The target was a CobW C-terminal domain-containing protein from Rotaria.

Target sequence: MDIKYITLNSITIELVGEFDFDELDQLIIQILWNEQNTTQEIVRMKGVLCLRNEATYRILQAVGQMYEFISTNENHYDNLRNCFVVIGSNLNQDILIEQFRKCIK

Starting minibinder: RPLNFFDRPPAASERLVVAESEEEQRRLLEEFVREGRERGYEVRVVEYREEDGRTSYLVFVRDPSEKYWPPVFFDVLRPQ

Computed backbone of the complex, before any changes:
Amino acid sequence: MDIKYITLNSITIELVGEFDFDELDQLIIQILWNEQNTTQEIVRMKGVLCLRNEATYRILQAVGQMYEFISTNENHYDNLRNCFVVIGSNLNQDILIEQFRKCIK
Amino acid sequence: RPLNFFDRPPAASERLVVAESEEEQRRLLEEFVREGRERGYEVRVVEYREEDGRTSYLVFVRDPSEKYWPPVFFDVLRPQ
């Protein structure tokens, strides 16, 4: 590859509901490893999540292809708002929103 | 004052604050918390540890009128 000029942008995704963990975990793998061979490249991700059957928030963080879910003691009190910050190149917010939405119950 | 966070919902670039050192991280966090509370917001700080052992903060901000504002992360710049 010749010198590559990459413009990084940031988007946010806000969704209401509770995620199914297994579906979400599978989705994170798919998008970070670019299993669909798109031009999208995610560099970093942070999110606060409400998971099904959990009363407290979880934190998702990703750097490159590495990610983790971190438990918190912060009760969401049924404020089921999920918020993600995604940093990368060629991000498509509408597509990402729809992908995450499919994981919400 | 360089932050307009409390005057409008934050842009995506304002939801992840990255400091160059742990000292700067704490200073920015303390300023953010102080300013939010002075404006009458409920501000809650959740400390957590990243996989590489660094400490980071998740900050919830809530308007007393029960309007939800998105959380803000306070991180330290990673090496490399």

Nothing here was measured; every structure and every effect on binding was predicted.

## Mutant 1: Y68E

Y68E replaced a binder loop tyrosine that rested against target R81. The predicted call was no real change in binding, so the starting design remained the baseline, the design to beat. The glutamate only grazed R81, suggesting that the ring's contact had contributed little.

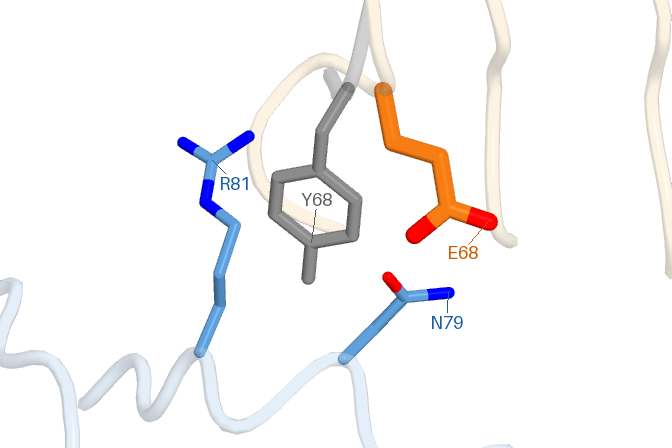
Y68E near target N79 and R81, with the old side chain gray, the new one orange and target residues blue. These views use one predicted model apiece and draw its polar contacts as dashes; only those that persist from model to model count as bonds in the text.

## Mutant 2: F60R

Binder F60, on strand 3, lay against target V48, Y57 and E74. With F60R applied, binding was expected to weaken, and the swap was dropped. The mutant could not be placed reliably. A charged side chain probably suited the nonpolar surface of V48 and Y57 poorly, despite the acid nearby.

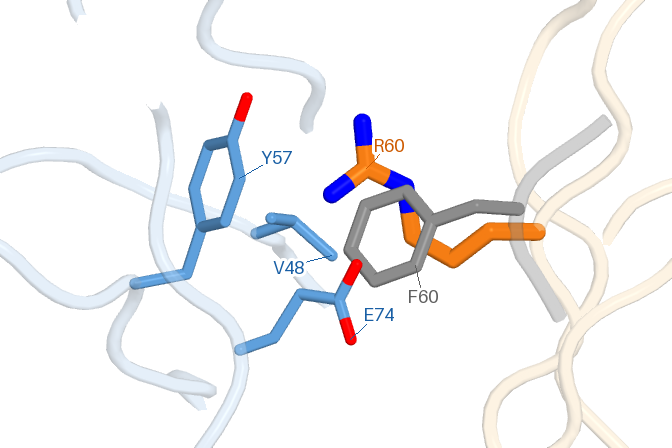
F60R beside target V48, Y57 and E74.

## Mutant 3: E50K/F60Y/P71A

Binder E50 formed a salt bridge with target K46 and touched Q61, binder F60 met target V48, Y57 and E74, and binder P71 met target C83. Once E50K/F60Y/P71A was introduced, the modelled interaction weakened, and the baseline stayed. No dependable pose emerged. The lysine may have repelled K46, but no swap could be blamed individually.

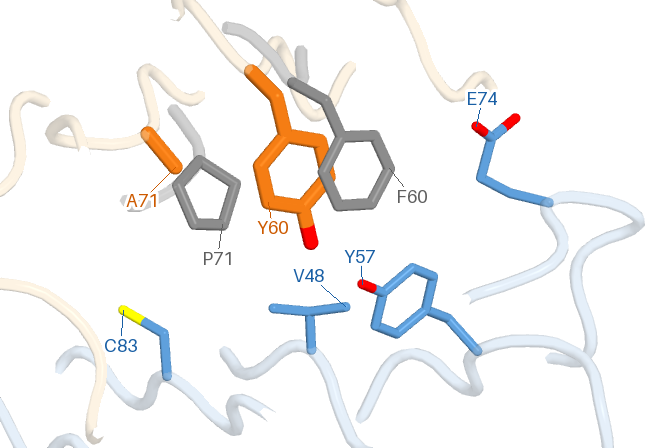
F60Y and P71A laid onto the earlier pose, with target V48, Y57, E74 and C83.

## Mutant 4: S56L

S56L enlarged a strand 3 serine that just brushed target K46. The prediction placed it below the baseline, and it was discarded. Its binding geometry was uncertain, though leucine may have crowded the polar contacts around K46.

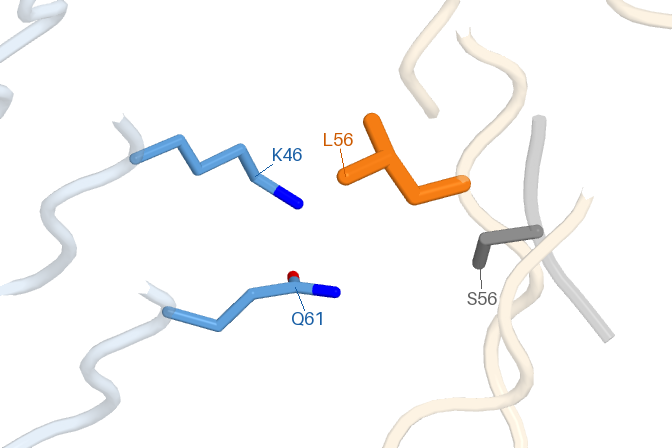
S56L beside target K46 and Q61.

## Mutant 5: E51H

E51H changed a binder loop glutamate whose backbone hydrogen-bonded to target E68, leaving the negative charges close together. The predicted call was enhanced binding, and this became the baseline. Histidine kept the backbone bond and leaned on target M66. Relief of charge repulsion was the likely benefit.

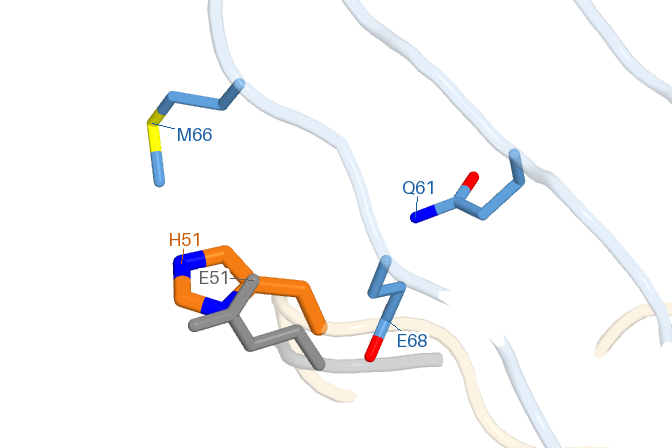
E51H with target Q61, M66 and E68.

## Mutant 6: V46A

Binder V46, on strand 2, touched target T72 and E74. When V46A was applied, the hold on the target was expected to loosen, so valine stayed. The mutant had no trustworthy pose. Alanine offers less surface and favors strands less than valine, and either could have mattered.

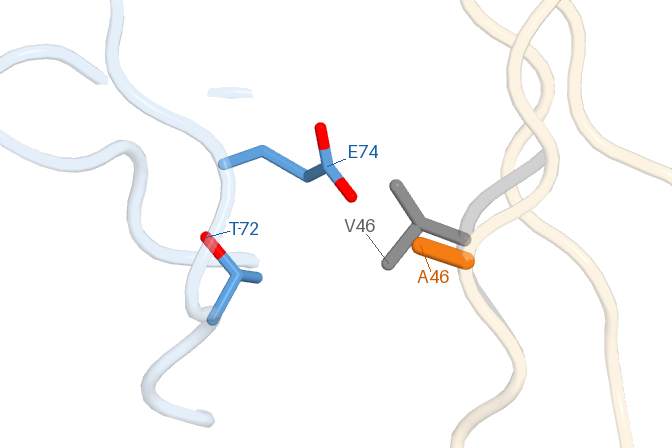
V46A beside target T72 and E74.

## Mutant 7: F73A

Binder F73, on strand 4, lay over target K46 and G47. Once F73A was introduced, the computed interaction weakened sharply, and the swap was rejected. The binder's placement became uncertain. Glycine leaves room on a strand's face, which the ring probably filled and alanine could not.

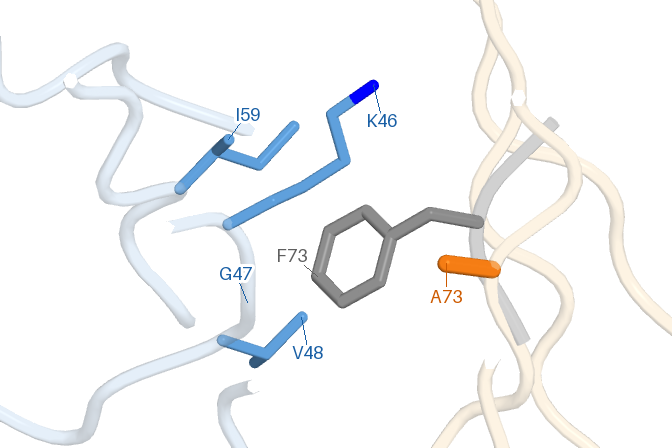
F73A with target K46, G47, V48 and I59.

## Mutant 8: R54K/Y68F/P71E

Binder R54 had no consistent target contact, while Y68 touched target R81 and P71 sat against target V48 and C83. The prediction put R54K/Y68F/P71E far below the baseline, and none was kept. No reliable pose was found. A charge against nonpolar V48 and C83 was a plausible cause, although P71E was never tested alone.

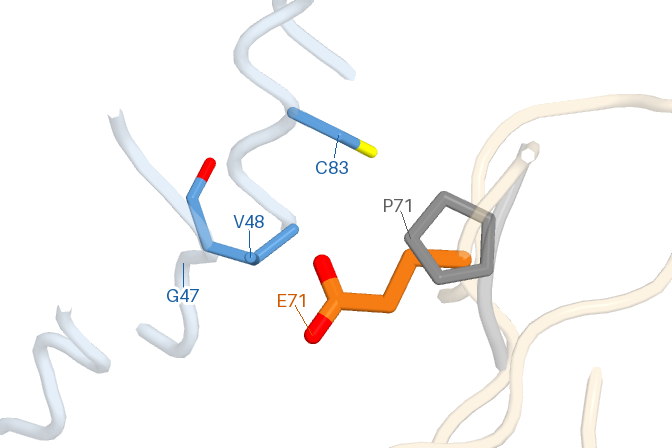
P71E laid onto the earlier pose, with target G47, V48 and C83.

## Mutant 9: E50T

E50T replaced the strand 2 glutamate that paired with target K46 and touched Q61. The predicted call was stronger binding, and the swap joined the baseline. Threonine kept the Q61 contact without the salt bridge. Binder F60 reached target Y77 and binder Y68 reached target E14, while binder H51 left target M66. The bridge may have been dispensable because binder D75 also paired with K46, and threonine suits strands well.

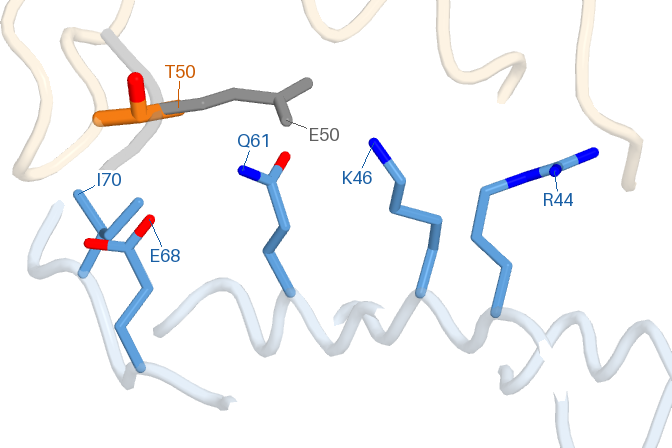
E50T among target R44, K46, Q61, E68 and I70.

## Mutant 10: L3F/K67Y/P70Q

Binder L3 and P70 made no lasting target contact, and loop residue K67 only skimmed target D78. With L3F/K67Y/P70Q applied, binding was expected to strengthen, and all were carried forward.

Binder Y67 lay against target D78 and N79, with a backbone hydrogen bond to N79. Binder Q70 grazed target E14 and R81, while binder F3 stayed unengaged. Binder A12, F60 and Y68 gained target T12, L80 and N79 respectively, as binder V46, F60 and Y68 lost target T72, Y77 and E14. Closer engagement of the target loop probably helped, but no swap was isolated.

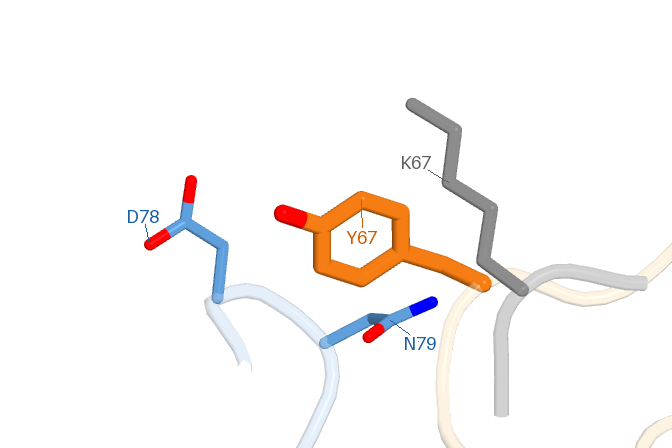
K67Y beside target D78 and N79.

## Mutant 11: P2V

Binder P2, in the N-terminal loop, had no regular target partner. Once P2V was introduced, the predicted interaction persisted about as before, and proline was retained. Valine found no partner either, consistent with a position outside the interface.

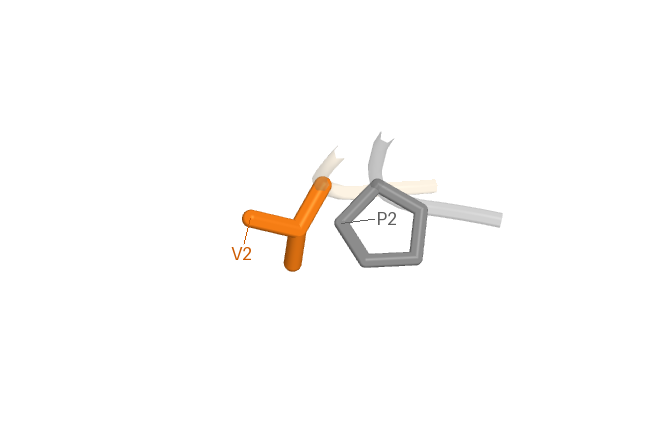
P2V, with no target residue near enough to draw.

## Mutant 12: V76S

V76S altered a strand 4 valine without stable target contact. The prediction placed it above the baseline, and it was adopted. Serine also stayed off the target, although binder L16 regained contact with target K46. The contacts did not clearly explain the gain.

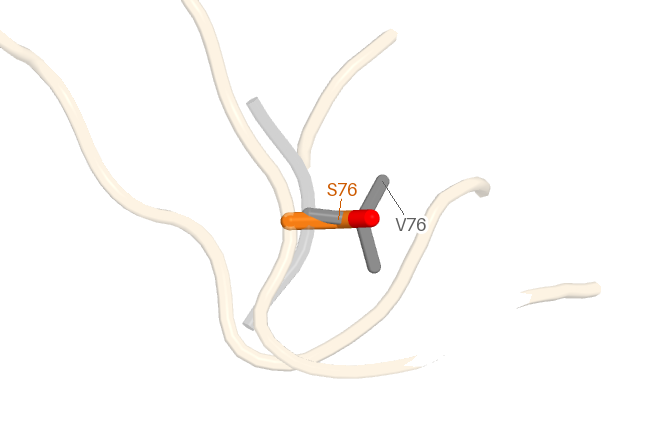
V76S, with no target residue within drawing range.

## Mutant 13: R49V/F60Q/Y68W

Binder R49 brushed target I70, binder F60 covered target V48, Y57 and L80, and binder Y68 met target N79 and R81. The predicted call for R49V/F60Q/Y68W was greatly reduced binding, so the baseline stood.

Binder V49 still brushed I70 and W68 added target V16, but binder Q60 hardly reached V48 and Y57. Among other changes, binder W69 lost its backbone hydrogen bond with target N79. Losing the F60 ring was a plausible cause, in line with F60R, though the tryptophan could also have disturbed the loop.

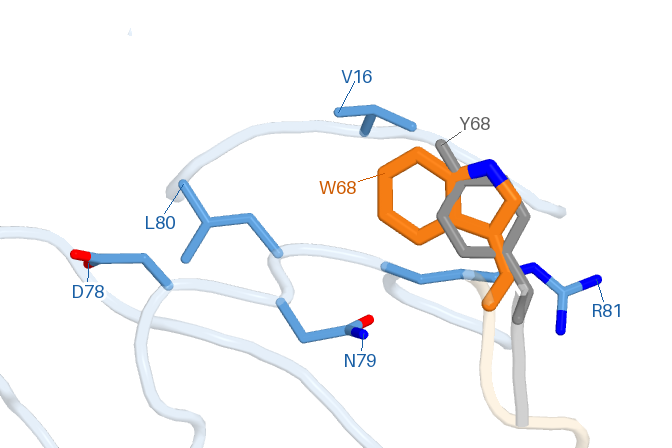
Y68W among target V16, D78, N79, L80 and R81.

## Mutant 14: D63R

Binder D63 sat in a loop with no persistent target contact. When D63R was applied, binding was expected to stay about the same, and the swap was left out. Arginine remained unengaged, though binder F73 picked up target V85. Charge here apparently mattered little.

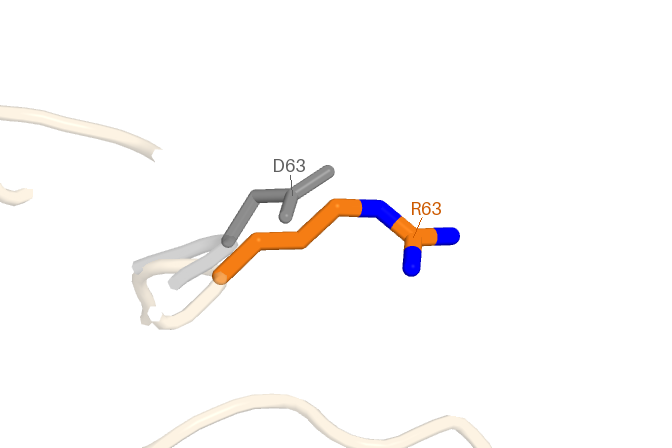
D63R, with no target residue close enough to show.

## Mutant 15: L16I

Binder L16, on strand 1, rested on target R44 and K46. Once L16I was introduced, the modelled interaction held roughly level, and leucine stayed. Isoleucine kept those contacts and added target V85 and I87, so touching more residues brought no evident benefit.

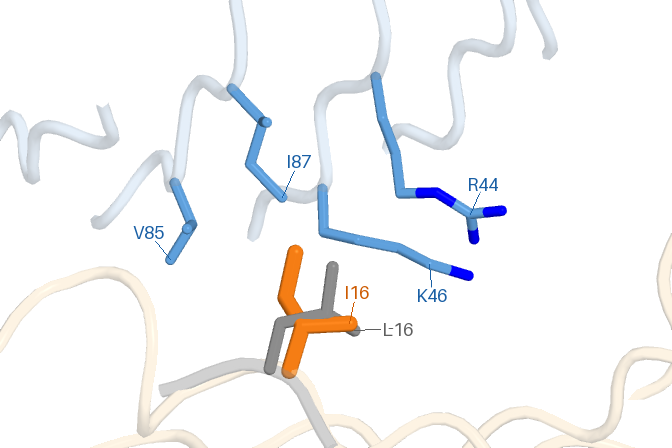
L16I with target R44, K46, V85 and I87.

## Mutant 16: D75H

D75H replaced the strand 4 aspartate that formed salt bridges with target R44 and K46. The prediction put it far below the baseline, and it was rejected. Histidine touched and hydrogen-bonded to both, but the pose shifted: binder A12 lost target S10 and I11, and binder L58 lost target Y57. Hydrogen bonds apparently could not substitute for the negative charge.

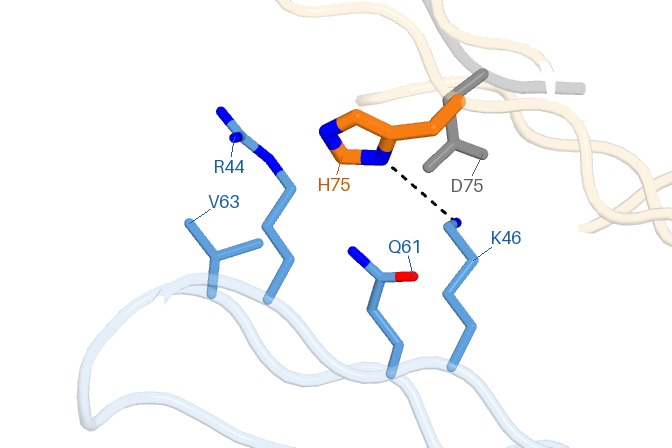
D75H with target R44, K46, Q61 and V63.

## Mutant 17: L58F

L58F enlarged a strand 3 leucine nestled against target V48, Y57 and I59. The predicted call was much weaker binding, so leucine remained. Phenylalanine kept Y57 and I59 but lost V48, suggesting that a flat ring fitted this patch less well than a branched chain.

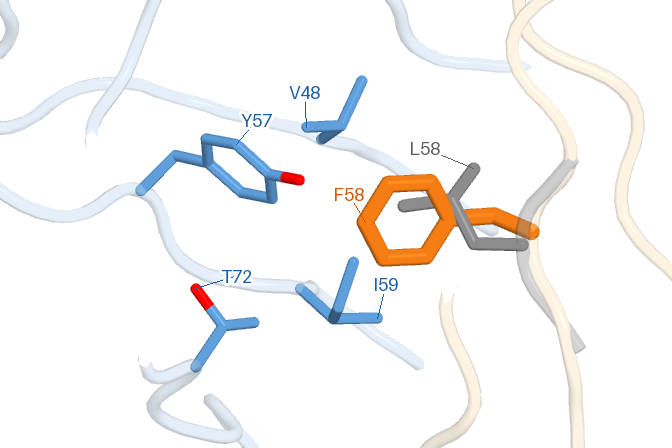
L58F with target V48, Y57, I59 and T72.

## Mutant 18: Y48H

Binder Y48, on strand 2, hydrogen-bonded to target K46 and lay across target I59 and I70. With Y48H applied, binding was expected to weaken greatly, and the swap was dropped. Histidine kept the isoleucine contacts but lost the hydrogen bond, probably for lack of reach. Binder L58 and F60 also lost target Y57 and L80 respectively, and binder Y67 lost its backbone bond to target N79.

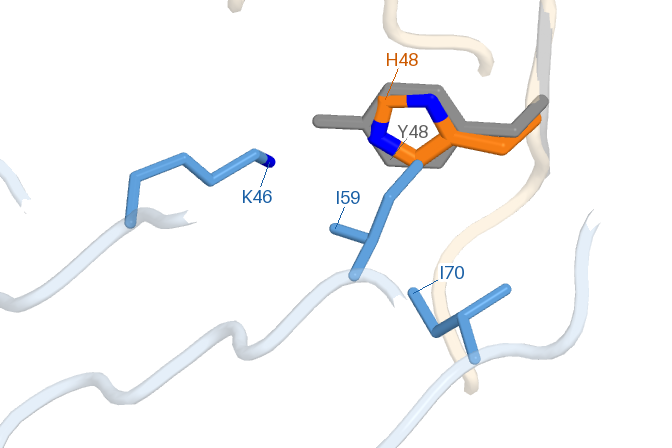
Y48H beside target K46, I59 and I70.

## What the predictions favored

The best design was mutant 12, carrying L3F/E50T/E51H/K67Y/P70Q/V76S. It was predicted to bind far better than the start, with a confidently modelled interface.

Final sequence: RPFNFFDRPPAASERLVVAESEEEQRRLLEEFVREGRERGYEVRVVEYRTHDGRTSYLVFVRDPSEYYWQPVFFDSLRPQ

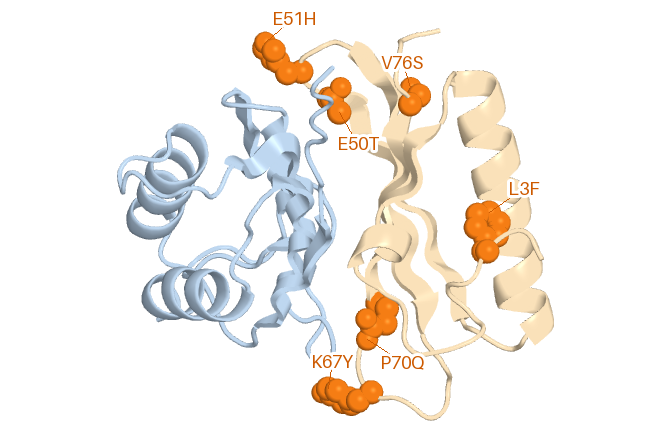
The final complex, with the target pale blue, the binder pale orange and side chains changed from the start as orange spheres.

The predictions favored a closely fitted nonpolar center: binder L58, F60 and F73 over target G47, V48, Y57 and I59, flanked by binder V46 and, less certainly, P71. The target's basic pair called for an acid at binder 75, bridging R44 and K46, and a tyrosine at binder 48 reaching K46.

At the edges, they favored threonine at binder 50 and histidine over glutamate at 51, beside target E68. Tyrosine at binder 67, against target D78 and N79, was supported only as part of a combined swap, and the benefit of serine at 76 remained unexplained. Binder positions 2, 16, 63 and 68 tolerated the single swaps tried.

The binder changes they disfavored were shrinking V46, Y48 or F73, enlarging S56 or L58, neutralizing D75, and putting charge into the nonpolar patch at 60 or, probably, 71.